The target was a DUF503 domain-containing protein from a Chloroflexota bacterium.

Target sequence: MFVACLRLTLAMPENESLKGKRAVVHRLRDRVRQRFPVAVAEIESLDDRRLATIGVACVSNNAAHGHAVLMSIRDFVEDLRLDAELRDVETESLQAF

Starting binder sequence: SSEVEFLNVDESAIEEKDLKKIEKIVERLEKVAEEKGIEEYVIMAAAFKNKSGSFIIIVFLARKDPETGEYSVVADGAVQAELSDEAVRENQ

Predicted complex (target, then binder):
Amino acid sequence: MFVACLRLTLAMPENESLKGKRAVVHRLRDRVRQRFPVAVAEIESLDDRRLATIGVACVSNNAAHGHAVLMSIRDFVEDLRLDAELRDVETESLQAF
Amino acid sequence: SSEVEFLNVDESAIEEKDLKKIEKIVERLEKVAEEKGIEEYVIMAAAFKNKSGSFIIIVFLARKDPETGEYSVVADGAVQAELSDEAVRENQ
């Protein structure tokens, strides 16, 4: 069993407050969790109103399938039009059982 | 039910104050499993390093589908933890 991990870096160049950023992150997290059976949290840049780094964890019996789910999430997030620009994508696979 | 599977971090490397926060998340996740009638599940924890050198630990509930045997995440929570690079194991 594998856990596929995704790191997304999003820029919000027009956002003026941490409250506004947290609202965008909350909406992104809710939309991803509604469509994909994954864990989602903000993992860095917590005090930056213009940058969000999002961590995702996906469980799969097949590492290639886990990676494909992460790529679908990347595409879904890019299409959400949350007034945010996707700047970076990193993946890692962890073996569990 | 029961124990947390720590994927890329040793439980012994986590400070007691942060373990207590993880335990509260675990209690909430177990309540979610009970409320949803989930019979087979695991609770896992994965560490994500940030640029400042600290870590966010995502703790999540994964249910096992009784028909297919496949796991999927149902709920999660997160804790910021002060860990060393030595405390976190990198995988492929």

All structures, and the effect of each sequence change, were computational predictions rather than measurements.

For binding to the target, D76F+E90R was predicted to be highly detrimental. The binder's Asp76, on its third strand, had formed salt bridges with target Arg29 and Arg33, which phenylalanine cannot make. Its loop residue Glu90 had lain near the like-charged target Glu92. The mutant could not be placed reliably, and the starting design remained the running best.

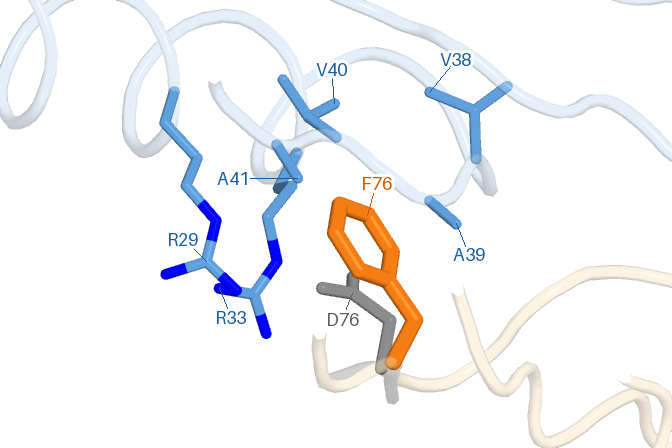
D76F overlaid on the earlier pose near target Arg29 and Arg33, with the old side chain gray, the new one orange and target residues blue. Throughout, dashed lines are the polar contacts of just the one model drawn; only those that persist from model to model count as bonds in the text.

Swapping in L7K+I56L+A78N left a much weaker predicted binder. Leu7, in a loop, had packed against target Val3, Leu94 and Ala96. Lysine kept only Ala96, adding a hydrogen bond to its backbone, and a charge probably suited this nonpolar patch poorly. Leu56 still met target Ile43, and position 78 still only grazed target Ala41.

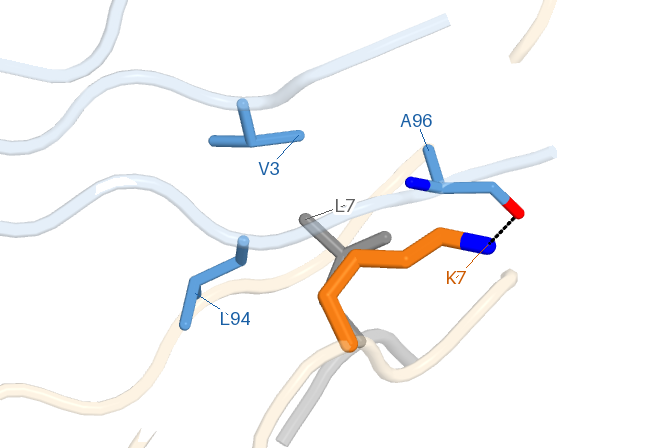
L7K with target Val3, Leu94 and Ala96.

Mutant F48G+F60L+S72A showed a large loss in predicted affinity. On the first strand, Phe48 had covered target Cys5, Ile43 and Gly55, whereas glycine made no lasting contact. On the second, Phe60 had spanned target Val3, Ala39, Ala57 and Val59, of which leucine reached only Ala57. Ala72 still touched target Pro37, so the loss of aromatic packing was the likelier cause.

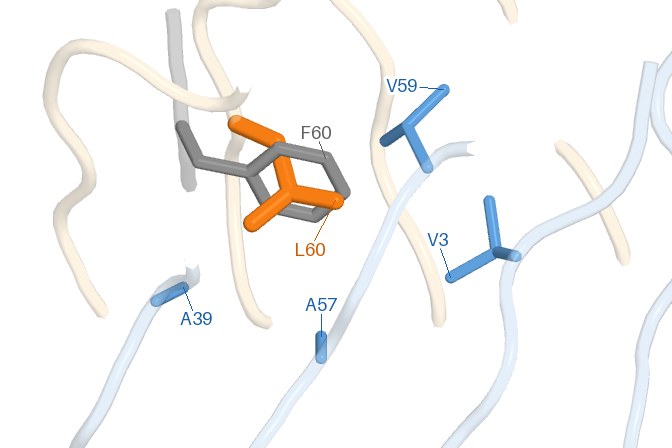
F60L with target Val3, Ala39, Ala57 and Val59.

I58M+Y71F+D76Y was evaluated, and the prediction was strongly unfavorable. Second-strand residue 58 moved from target Ala41 to Ala39, while third-strand Phe71 kept target Met1 and Val59 and added Asn61. Tyr76 traded the salt bridges for packing on target Arg33 and Val40 and a hydrogen bond to the Val40 backbone. Contacts with target Leu94, Phe97 and Pro37 were lost elsewhere, suggesting a poorer overall fit.

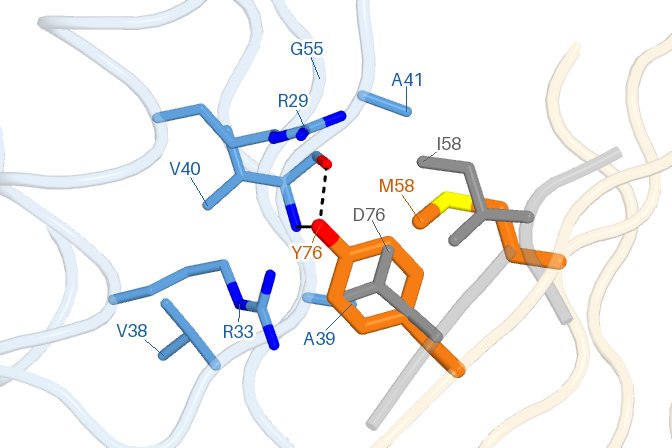
D76Y and I58M with target Arg33, Ala39, Val40 and Ala41.

The F60E+E90I mutant was predicted to bind far less tightly than the running best and had no dependable pose. Isoleucine removed the like charge near target Glu92, but glutamate put a carboxylate where Phe60 had covered nonpolar residues, probably at a high cost in desolvation.

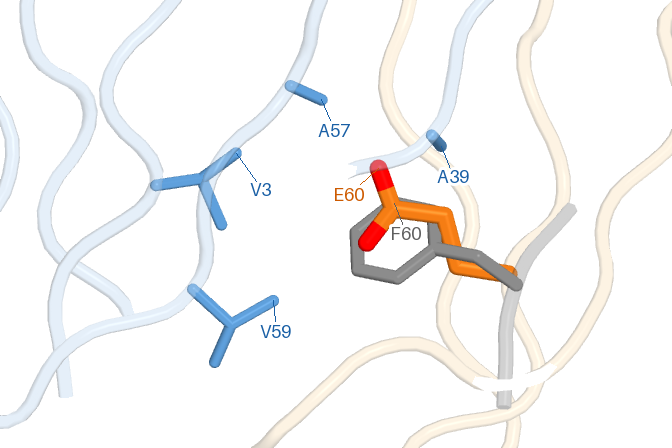
F60E with target Val3, Ala39, Ala57 and Val59.

When F48Q+F60M was examined, predicted binding was greatly diminished. Gln48 retained only target Cys5, and Met60 only target Val3 and Ala39. These flexible side chains apparently could not replace the broad rings, even though the binder's Lys51 gained salt bridges with target Asp88 and Glu90.

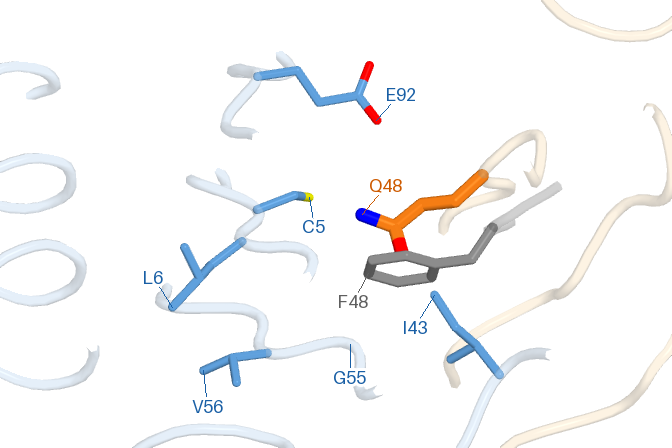
F48Q with target Cys5, Ile43 and Gly55.

E5I+S54E+D76Q was predicted to be roughly neutral for binding. Ile5, in a loop, packed on target Phe97, which glutamate had only brushed, and position 54 made no persistent contact in either form. Gln76 gave up the salt bridges but lay against target Arg33 and Ala39 and hydrogen-bonded to the Val40 backbone. The charge at 76 thus seemed dispensable, although the mutations were not carried forward.

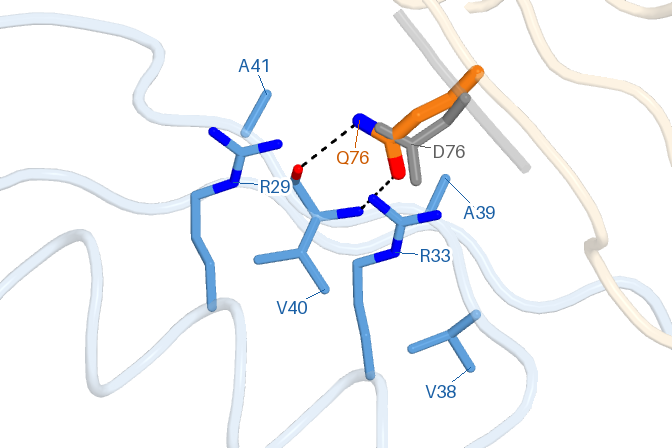
D76Q with target Arg29, Arg33, Ala39 and Val40.

Introducing S52N+I56V+E90K gave a stronger predicted binder, which became the running best. Loop residue 52 had no stable contact before or after, and the smaller Val56 preserved second-strand packing on target Ile43. Lys90 formed no lasting contact but removed the negative charge near target Glu92. Relief of repulsion was plausible, though it could not be separated from the other mutations.

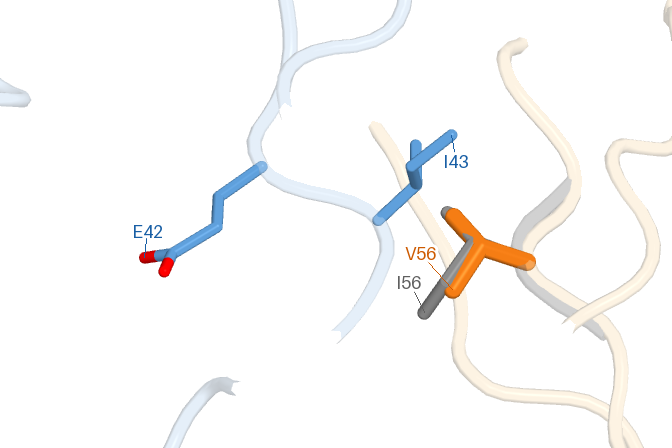
I56V with target Glu42 and Ile43.

Mutant I58V+D76A suffered a steep drop in predicted affinity, and its position on the target was uncertain. In the running best, Ile58 had reached target Ala41, Ile43 and Gly55, and Asp76 had bonded to both arginines and the Val40 backbone. Shortening both side chains probably sacrificed packing and polar anchoring together.

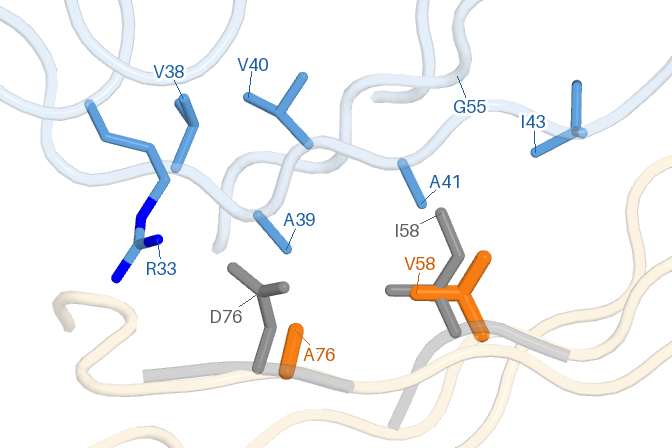
D76A and I58V with target Arg33, Val40, Ala41 and Ile43.

On evaluation of L7V+D76N, the prediction was favorable, and both mutations joined the running best. Val7 kept leucine's contacts with target Val3, Leu94 and Ala96. Asn76 lost the salt bridges but retained target Ala39 and the Val40 backbone hydrogen bond. Elsewhere, the binder's Glu5 packed on target Phe97, Lys51 paired with target Glu90, and the Asn52 backbone bonded to target Glu44. These additions may have contributed, but neither mutation was tested alone.

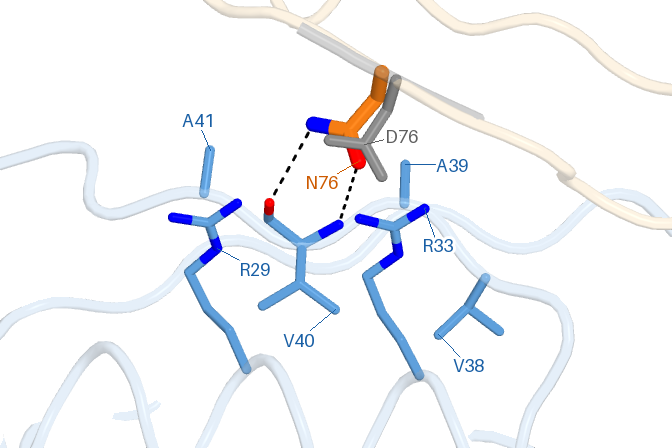
D76N with target Arg29, Arg33, Ala39 and Val40.

The V7I+E70P+N76D mutant was expected to bind less tightly than the running best. Ile7 matched valine's contacts, third-strand Pro70 packed on target Asn61, and Asp76 restored both salt bridges. Apart from the binder's Ser72 leaving target Pro37, the contacts offered little explanation for the decline.

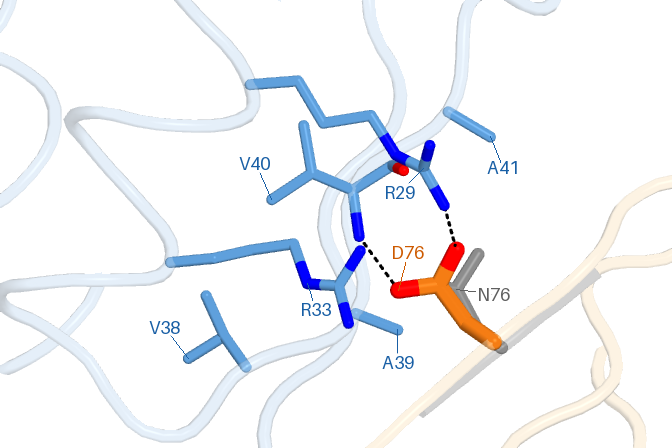
N76D with target Arg29, Arg33, Ala39 and Val40.

With F48E+N50D+N91D, modelled binding was sharply reduced, and no reliable complex emerged. Glutamate replaced the ring of Phe48. First-strand Asn50 had hydrogen-bonded to target Arg7 and the Ile43 backbone while resting on Glu44, so aspartate risked repulsion from that glutamate. Loop residue Asn91 had touched the nonpolar target Leu94, also an unlikely partner for a carboxylate.

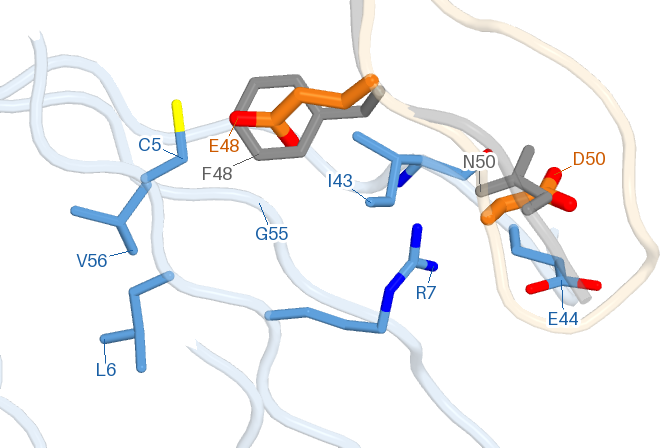
F48E and N50D overlaid on the earlier pose, with target Cys5, Arg7, Ile43 and Glu44.

F48G+V73A was predicted to be very detrimental, leaving the binder without a settled pose. Besides removing the Phe48 ring, it trimmed third-strand Val73, which had packed on target Val38 and Ala39 and shared a backbone hydrogen bond with Pro37. Alanine could in principle keep that bond, so lost packing was the likelier explanation.

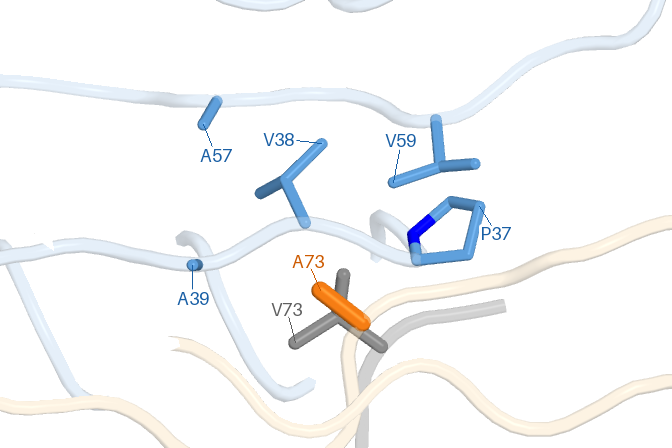
V73A with target Pro37, Val38 and Ala39.

Substituting N50Y+I58V produced a far weaker predicted binder with a shifted pose. Tyr50 lay against target Ile43 without asparagine's hydrogen bonds, and Val58 kept target Ala41 but lost Gly55. The binder's Lys51 also lost its bonds to target Glu44 and Glu90, suggesting that the neighboring polar network had been disturbed.

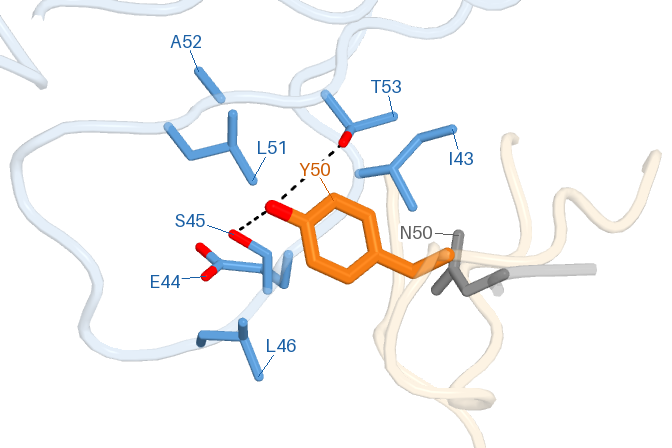
N50Y with target Ile43, Glu44 and Leu46.

Mutant A46L+K49Y+A62F showed a major loss in computed affinity and could not be positioned with confidence. On the first strand, Ala46 had made no regular contact and Lys49 had bonded to target Arg7 through its backbone. Second-strand Ala62 had only skimmed target Val59. Crowding by the larger side chains was possible, but the contacts did not establish a cause.

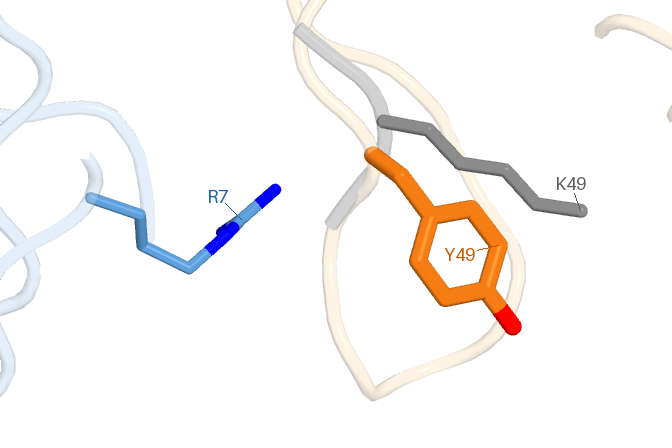
K49Y with target Arg7.

V56I+V73I+K90R was assessed, and the prediction was highly unfavorable. Ile56 still met target Ile43, and Arg90 had no sustained contact. Ile73 kept valine's interactions and extended to target Ala57, Cys58 and Val59, while the binder's Phe60 lost Ala57 and Ile58 lost Gly55. The extra bulk may have displaced these neighbors.

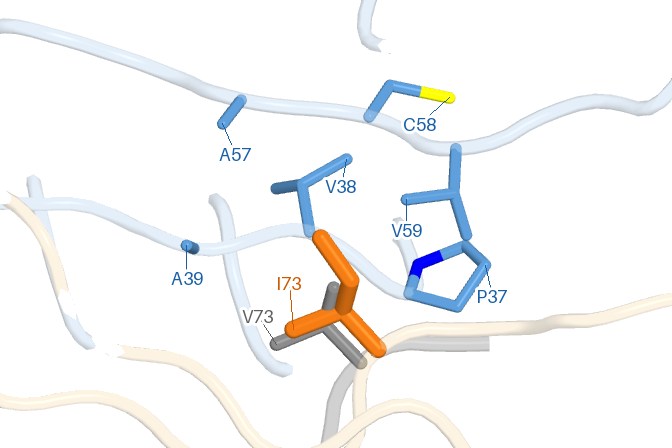
V73I with target Pro37, Ala39, Ala57, Cys58 and Val59.

The F60E+V73A mutant was predicted to bind much less tightly than the running best, with no trustworthy pose. Phe60 and Val73 had both packed on target Ala39, so charging one and shortening the other probably undermined the same nonpolar patch.

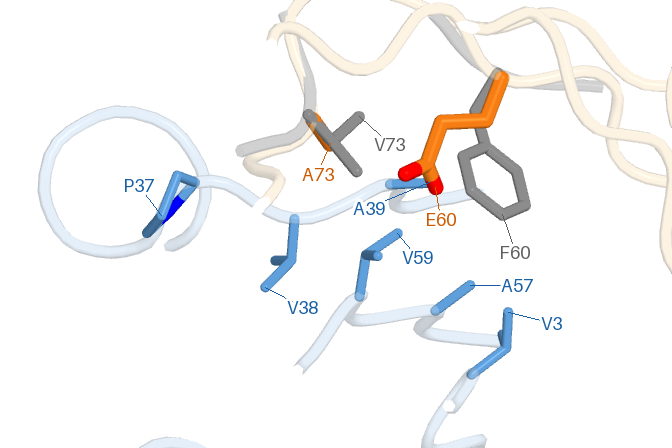
V73A and F60E overlaid on the earlier pose, with target Val3, Val38, Ala39 and Val59.

The best design overall carried L7V+S52N+I56V+D76N+E90K. It had a confidently modelled interface and was predicted to bind far better than the starting design.

Final binder sequence: SSEVEFVNVDESAIEEKDLKKIEKIVERLEKVAEEKGIEEYVIMAAAFKNKNGSFVIIVFLARKDPETGEYSVVANGAVQAELSDEAVRKNQ

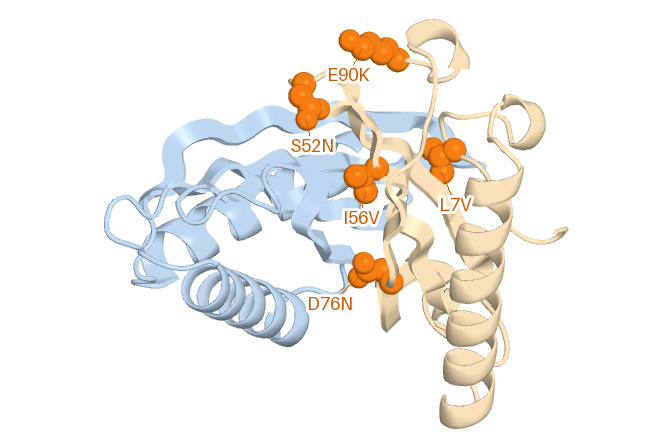
The final complex, with the target pale blue, the binder pale orange and the side chains that differ from the start as orange spheres.

Overall, the predictions favored nonpolar coverage of the target's strands, although mutations always came in groups and single-position preferences remained inferences. Binder Phe48 on target Cys5, Ile43 and Gly55, and Phe60 on target Val3, Ala39, Ala57 and Val59, appeared central, since every mutant replacing either fared far worse. Around them, the favored binder residues were isoleucine at 58 and valine at 7, 56 and 73, with the backbone of 73 bonded to target Pro37.

Among polar positions, the predictions favored Asn50 beside target Arg7 and Glu44, Lys51 near target Asp88 and Glu90, and a polar residue at 76 able to bond to the target Val40 backbone. Asparagine occupied 76 in the best design, and salt bridges there were not required. Lysine at 90 accompanied a predicted gain, whereas arginine appeared only in much poorer mutants. The predictions argued against charges on the nonpolar patches, aromatic rings at 50 or 76, and either shrinking or enlarging Val73.